The site on this bacterial antitoxin SocA-like Panacea domain-containing protein mixes exposed aromatic side chains with many carboxylates. A binder has to cover the rings without burying the nearby charges unpaired, since a charge stripped of water is costly unless it finds a partner. The binder here was a 66-residue miniprotein of three helices. All structures and effects described were computed, and none was confirmed by experiment.

Target sequence: MSCFDIADYFIWLANETGSFISNLKLQKLVYYAQAWHIALYDDPLFAEDFQAWVHGPVIPSLYQKYKTFGWQPILEDADPKLPEDVFQFLDEVAEEYFACDAYELEQMTHAEAPWDWARGDLPSDASSNEVIKKEWMKEYYGARVEED

Starting binder sequence: REEMSPEERDADEEYLHEYAYYLGDPEANEERKRETGERAFEFLVEKRGVDPEESAKRRRRMRPQR

Modelled complex:
């Protein structure tokens, strides 16, 4: 499956709930879906890589798909076609992150090692297309998995 | 040194507009976030079959900070 299949879940949820979802918010939600799937199951949902942009993790091809909406809500129908176990996992991601705005999500990703490691010594406002390595996501978010 | 892509420049501009919208009325933004969370959870319970009792027990295992 691709990052677009995961993005369809969040766009669909926004449509069903009458909620605002911008391109930048979508990027962060898709990021946390990938991050926690790697952390919990050692299994990426998709192969596409995030880049460490100024405002947080972004998949450029996903960004380009929804660029025409700018900062405004993505107004497209979506019908996610996902295995039920992935659907249930994304429900859990939504419970944690869907209420956050894009600024809040950016601040969260900036405080986390995978984005920061990809930035290296760059100033916080410098552009970058450095890839956020999946092994860094596994290391950071995997260490933060709590079990009951 | 890598130059900012056209997409990254556009994203920066879009961020500034979106951020200004939220900061213009922080109290309204907090209410919108609360309503978004309530609508999403209600939808997940009613249409996705999420069990509220199990959700309450899950201990937010997806927290990046702690």
């Amino acid at each position: 499956m691709s990052c677009f299949d995961i993005a369809d879940y969040f766009i669909w949820l926004a449509n069903e709930t009458g909620s605002f979802i911008s391109n930048l918010k979508l990027q962060k939600l898709v990021y946390y879906a990938q991050a926690w799937h790697i952390a919990l199951y050692d299994d990426p949902l998709f192969a596409e890589d995030f880049q460490a942009w100024v405002h947080g993790p972004v998949i450029p091809s996903l960004y380009q798909k929804y660029k025409t909406f700018g900062w405004q809500p993505i107004l497209e129908d979506a019908d996610p076609k996902l295995p039920e176990d992935v659907f249930q996992f994304l429900d859990e991601v939504a419970e944690e992150y869907f209420a956050c705005d894009a600024y809040e999500l950016e601040q969260m990703t900036h405080a986390e090692a995978p984005w920061d490691w990809a930035r290296g010594d760059l100033p916080s406002d410098a552009s970058s297309n450095e890839v956020i390595k999946k092994e860094w996501m596994k290391e950071y978010y995997g260490a933060r998995v709590e079990e009951d | 040194r890598e130059e900012m892509s056209p997409e990254e420049r556009d994203a920066d501009e879009e961020y500034l507009h979106e951020y200004a919208y939220y900061l213009g009325d922080p109290e309204a933004n907090e209410e919108r976030k609360r309503e978004t969370g309530e609508r999403a959870f209600e939808f997940l319970v009613e249409k996705r079959g999420v069990d509220p009792e199990e959700s309450a027990k899950r201990r937010r295992r997806m927290r990046p900070q702690r």

Each design was made from and compared with the baseline, meaning the best design up to that point. Residues belong to the binder unless labelled as the target's.

F43Y with R59H scored level with the starting baseline and was not kept. In helix 2, F43 lay against target W12, L13, E16 and T17. Tyrosine preserved that packing and added a hydrogen bond to target E16, suggesting that either ring suits the patch. Position 59 had no consistent partner before or after.

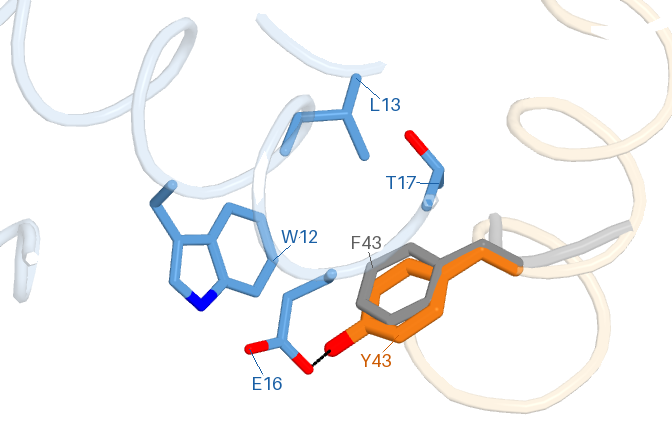
F43Y beside target W12, L13, E16 and T17, with the old side chain gray, the new one orange and target residues blue. The close-ups each come from a single predicted structure, whose polar contacts are dashed; a bond that most other predictions lack is treated as absent in the text.

E2S with A11F made no appreciable predicted difference, so the baseline stood. In helix 1, A11 touched target W53 and Y63, and phenylalanine also reached target L24, H55 and V58. Position 2 lost a glancing contact with target S127, and M4 and Y22 lost packing, which may have offset the extra burial.

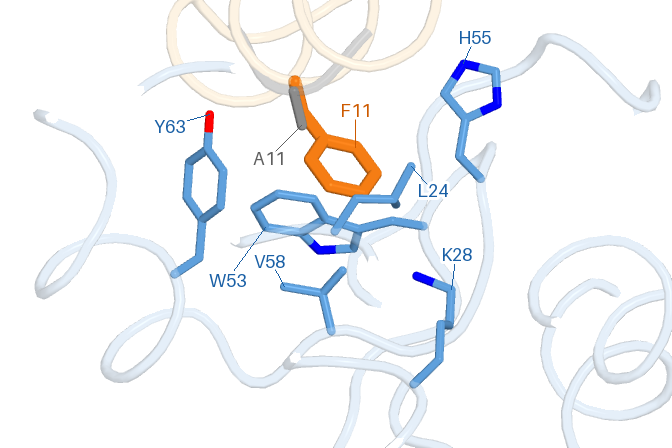
A11F among target L24, W53, H55, V58 and Y63.

M4L with E14D was favored by the calculation and became the baseline. Leucine rested on target S127 as methionine had. The shorter acid at position 14 kept its hydrogen bond to target Y63 and gained one to the backbone of target W71, while E8 now bonded to target S127. Better polar geometry is a plausible reason, though either change could be responsible.

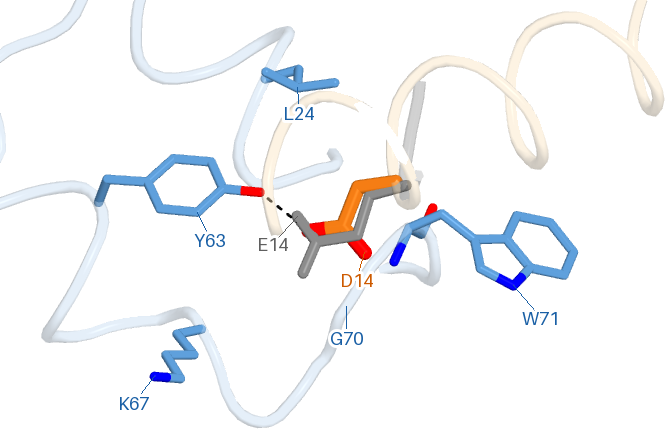
E14D with target Y63, K67, G70 and W71.

K33R with R66K was predicted to destabilize the complex and was dropped. Arginine at 33 retained the salt bridges to target D101 and E104 but lost lysine's packing against the former. At the C terminus, lysine gave up the salt bridge to target D148. Conserving charge did not conserve the contacts.

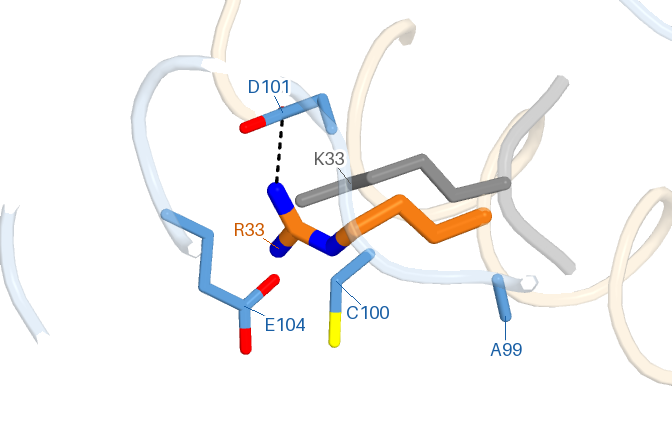
K33R near target D101 and E104.

A40R with F43S scored far below the baseline. Serine only grazed target E16, vacating the patch that the phenyl ring had covered. A40 had sat against target F98, whereas the much longer arginine lay on target L13, A94 and E95. New polar contacts elsewhere apparently could not compensate for disturbing this hydrophobic stretch of helix 2.

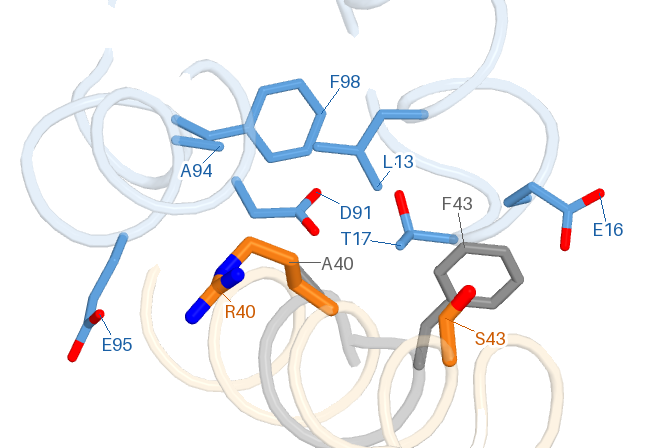
A40R and F43S with target L13, E16, A94, E95 and F98.

For D14W with M62R, the predicted effect was negative. Tryptophan packed in the same region as aspartate but lacked its hydrogen bonds. In helix 3, M62 had nestled among target W36, F89, E92 and V93, while arginine merely brushed target L40, and the binder shifted on the target. That largely nonpolar pocket probably accommodates a charged group poorly.

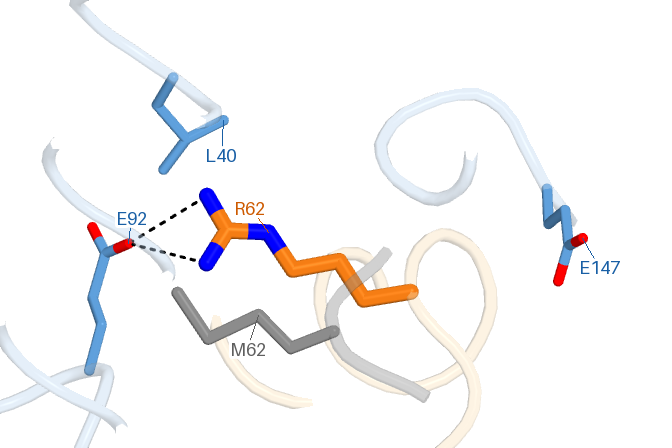
M62R near target L40 and E92, with the old binder overlaid on the new pose.

A11I with P64E made the binder less likely to bind, by the model. Isoleucine kept alanine's neighbors and added target L24. P64 had lain against target W36, E112 and Y141, with a backbone hydrogen bond to target R144, and glutamate held none of these. A loosened tail is the likelier explanation, although the changes were not separated.

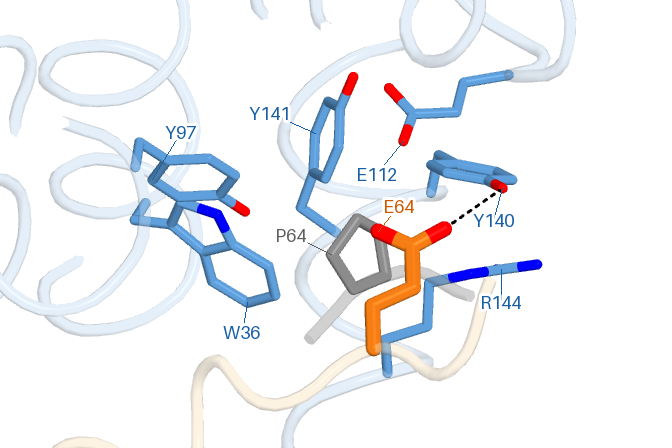
P64E with target W36, E112, Y141 and R144.

A11R with R61H was neither favored nor disfavored and was not carried forward. Arginine at 11 lost alanine's contacts with target W53 and Y63. Histidine at 61 traded a salt bridge to target E92 and a hydrogen bond to target Y41 for contacts with target V145 and D148, including a hydrogen bond to the latter. Gains and losses may have balanced.

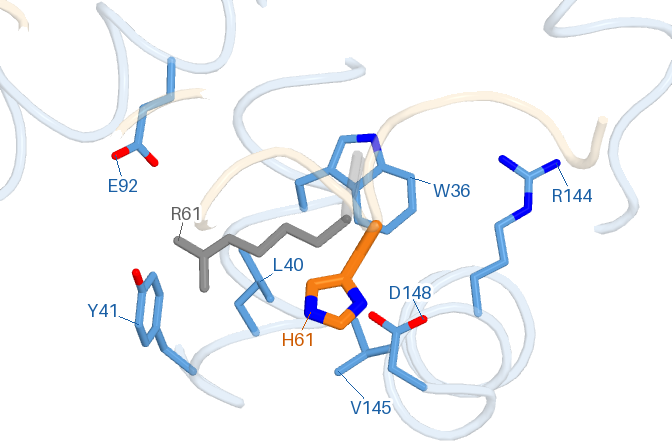
R61H among target L40, Y41, E92, V145 and D148.

The calculation disfavored Y22H with L44K. Histidine left target F20, hydrogen-bonded to target D101 and touched target Y103 and E104. Lysine replaced leucine's packing on target E95 with a salt bridge, but F41 and S55 lost their contacts with that glutamate. The new ion pair may have displaced more than it supplied.

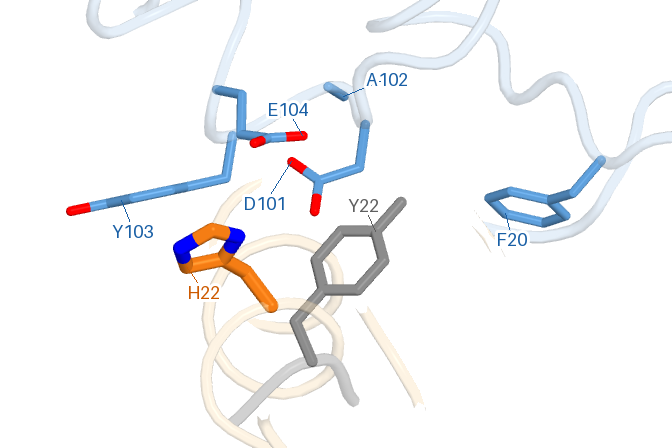
Y22H beside target F20, D101, Y103 and E104.

Y15L with R48M was far less likely to bind, by the model. Y15 had packed against target H55, Y103 and E106, and R48 had paired with target E84 and D91 while lying on target F87. The variant could not be placed reliably, so its contacts are unknown, but methionine cannot form those salt bridges.

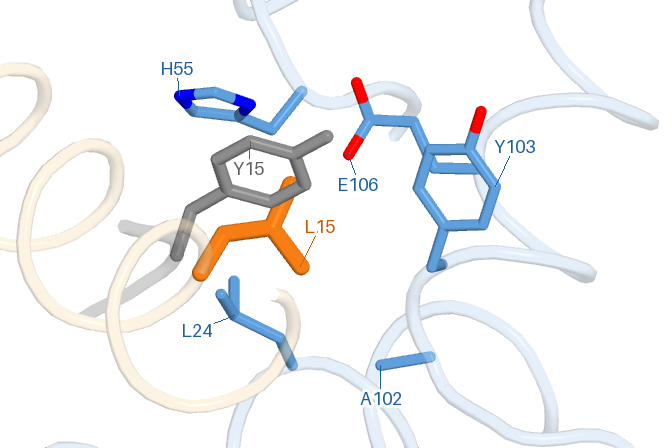
The Y15L site with target H55, Y103 and E106.

D12Q with R58K left the prediction essentially unchanged, and the baseline stayed. Glutamine still hydrogen-bonded to target H55, and lysine still paired with target E92. Each replacement seems to have supplied the chemistry its position needed.

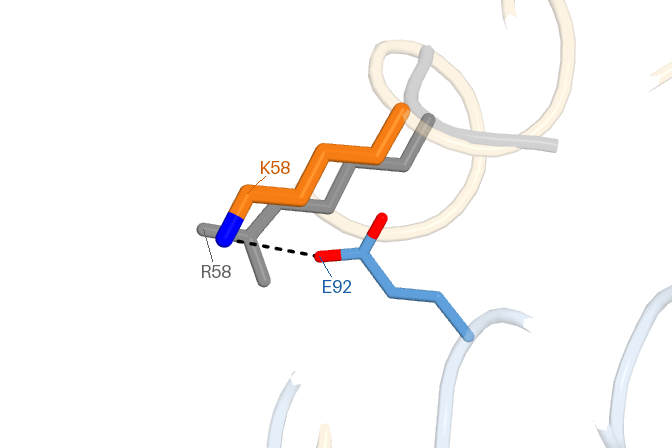
R58K next to target E92.

R48G with S55D scored below the baseline. Glycine removed the salt bridges to target E84 and D91, and aspartate put a negative charge beside target E95, where serine had made a hydrogen bond. Both changes appear ill suited to this acidic face, even though K47 picked up a salt bridge to target D91.

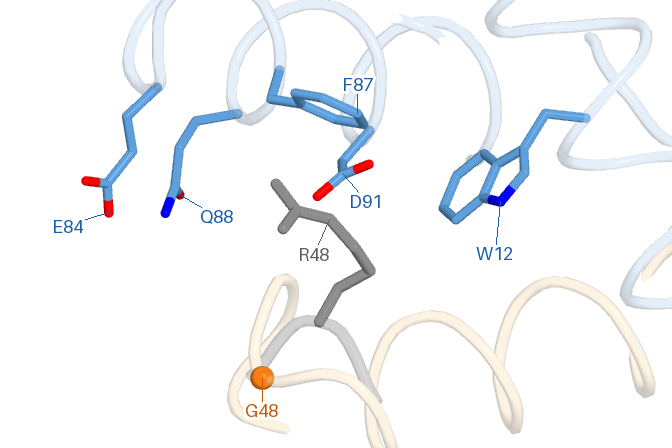
R48G with target E84, F87 and D91.

E3G with Y15H was predicted to stabilize the complex, and both changes entered the baseline. Position 3 only skimmed target S127 in either form. Where tyrosine had simply packed, histidine hydrogen-bonded to target H55 and E106. The compact imidazole, able to donate and accept, probably fits this polar spot better, though a contribution from glycine cannot be excluded.

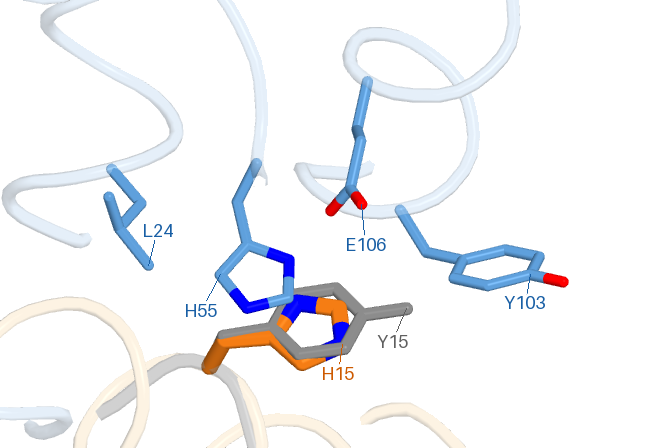
Y15H among target H55, Y103 and E106.

Y21R with Y22A had a neutral predicted effect and was set aside. Arginine exchanged packing on target W71 for a hydrogen bond to its backbone, and took over the contact with target F20 that Y22 had made. Alanine touched target Y103. Helix 1 gained packing elsewhere while K33 lost its salt bridge to target D101, possibly an even trade.

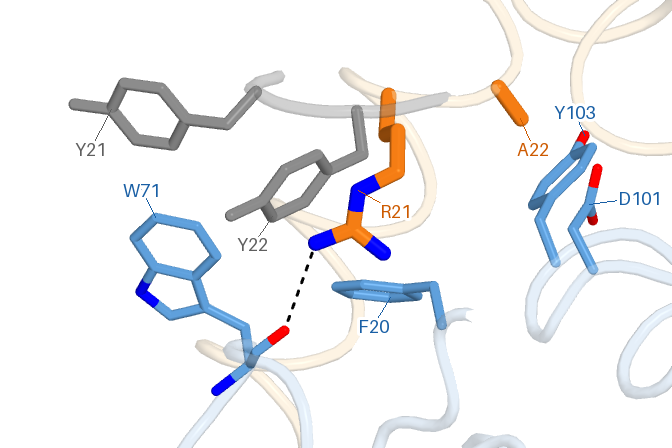
Y21R and Y22A with target F20, W71 and Y103, the old binder overlaid on the new pose.

L23F with R48H was strongly disfavored by the calculation. Phenylalanine reached target Y103, where leucine had made no lasting contact. Histidine hydrogen-bonded to target D91 but lost arginine's salt bridges and its packing on target F87. Being shorter and mostly uncharged, it was probably a poor substitute between these acids.

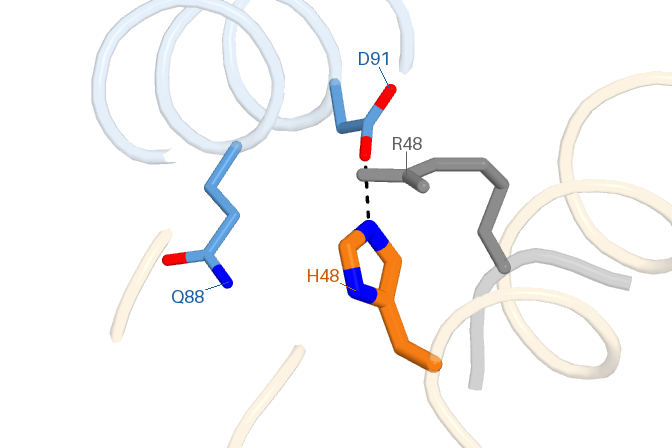
R48H near target Q88 and D91, with the old binder overlaid on the new pose.

L4D with R66E had a negative predicted effect. Aspartate stayed against target S127 and hydrogen-bonded to it, while E8 lost its own bond to that serine. Position 66 had no stable partner either way. The contacts explain little here, although added negative charge may be unwelcome near an acidic target.

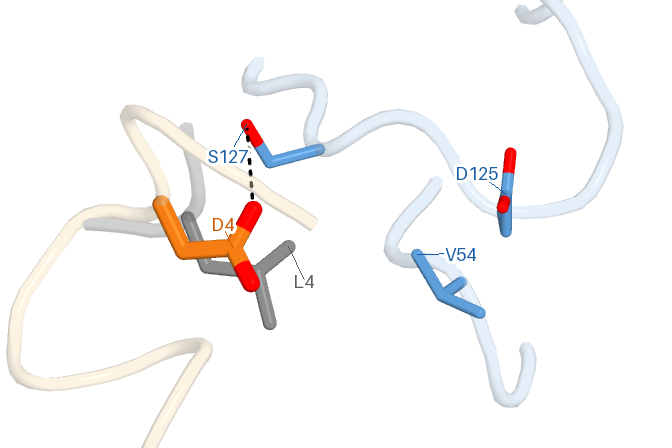
L4D beside target V54, D125 and S127.

Y22V with R48S was predicted to destabilize the complex severely. No trustworthy binding arrangement emerged, so only the old contacts can be read: Y22 on target F20, and R48 on target E84, F87 and D91. Since the design with alanine at 22 had been tolerated, the missing arginine is the stronger suspect.

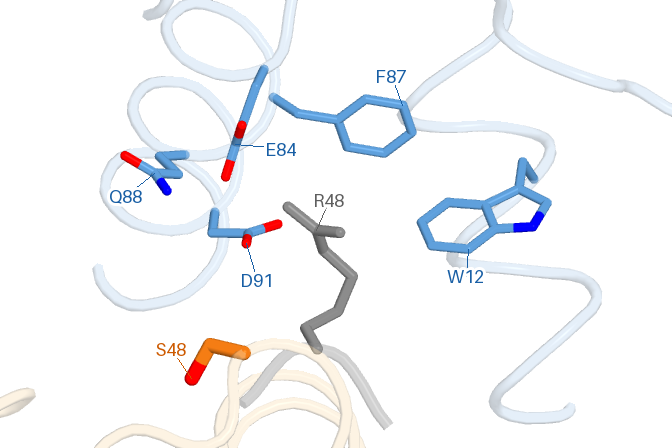
The R48S site with target E84, F87 and D91.

H15Y with P64R scored below the baseline. Restoring tyrosine turned the hydrogen bonds to target H55 and E106 back into plain packing. Arginine formed a salt bridge with target E146 but lost proline's contact with target W36, and the M62 backbone lost its bond to target Y97. Either change could account for the decline.

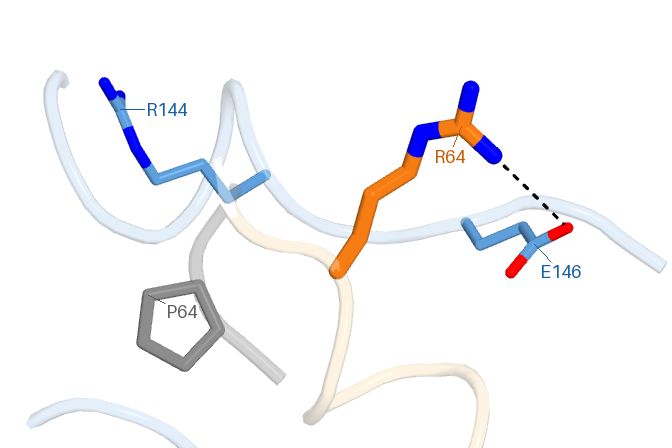
P64R near target R144 and E146, with the old binder overlaid on the new pose.

Y19K with Y22A scored above the baseline and replaced it. Lysine lay against target Y103 as tyrosine had, and position 22 switched from target F20 to that same ring. D14, H15 and E18 gained packing on target L24, Y103 and A102, respectively. Those gains had also appeared in the neutral design containing Y22A, so they are not a sufficient explanation. Lysine's charge may have helped on this acidic surface.

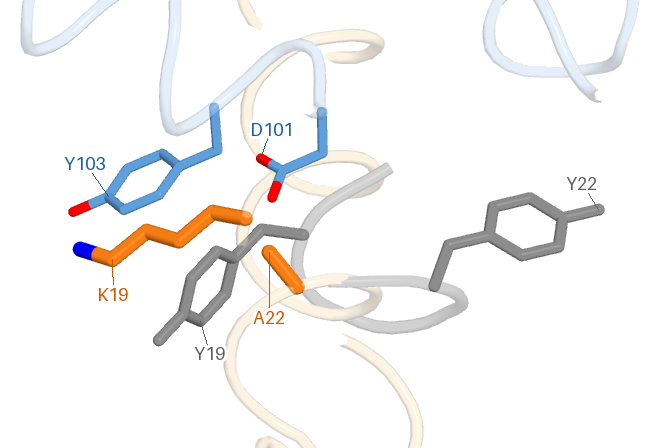
Y19K and Y22A with target D101 and Y103, the old binder overlaid on the new pose.

That design was the best overall. It carried E3G, M4L, E14D, Y15H, Y19K and Y22A and was, by the model, far more likely to bind than the starting binder.

Final binder sequence: REGLSPEERDADEDHLHEKAYALGDPEANEERKRETGERAFEFLVEKRGVDPEESAKRRRRMRPQR

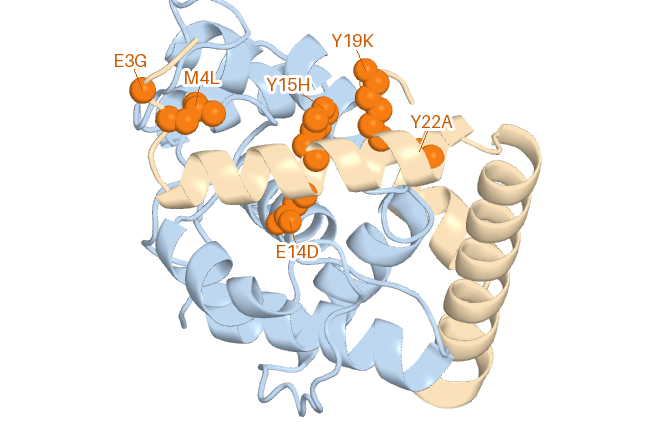
The whole final complex, with the target pale blue, the binder pale orange and side chains that differ from the start as orange spheres.

Along helix 1, the predictions favor compact hydrogen-bonding side chains: aspartate at 14 for target Y63 and W71, and histidine at 15 for target H55 and E106. They also favor lysine at 19 together with alanine at 22 against target Y103. In helix 2, they favor a small residue at 40, an aromatic ring at 43, leucine at 44 and, most consistently, arginine at 48 between target E84 and D91. Every design that replaced R48 scored lower, usually far lower. Toward the C terminus, they favor serine at 55, either arginine or lysine at 58, and methionine at 62 in the pocket by target W36. Proline at 64 also looks worth retaining, although it was not among the final contacts.

Because changes came in pairs, these assignments are inferences. The predictions argue against adding acids near the target's carboxylates, putting charges in place of the nonpolar residues at 40, 44, 62 and 64, and trading the hydrogen bonds at 14 and 15 for bulk.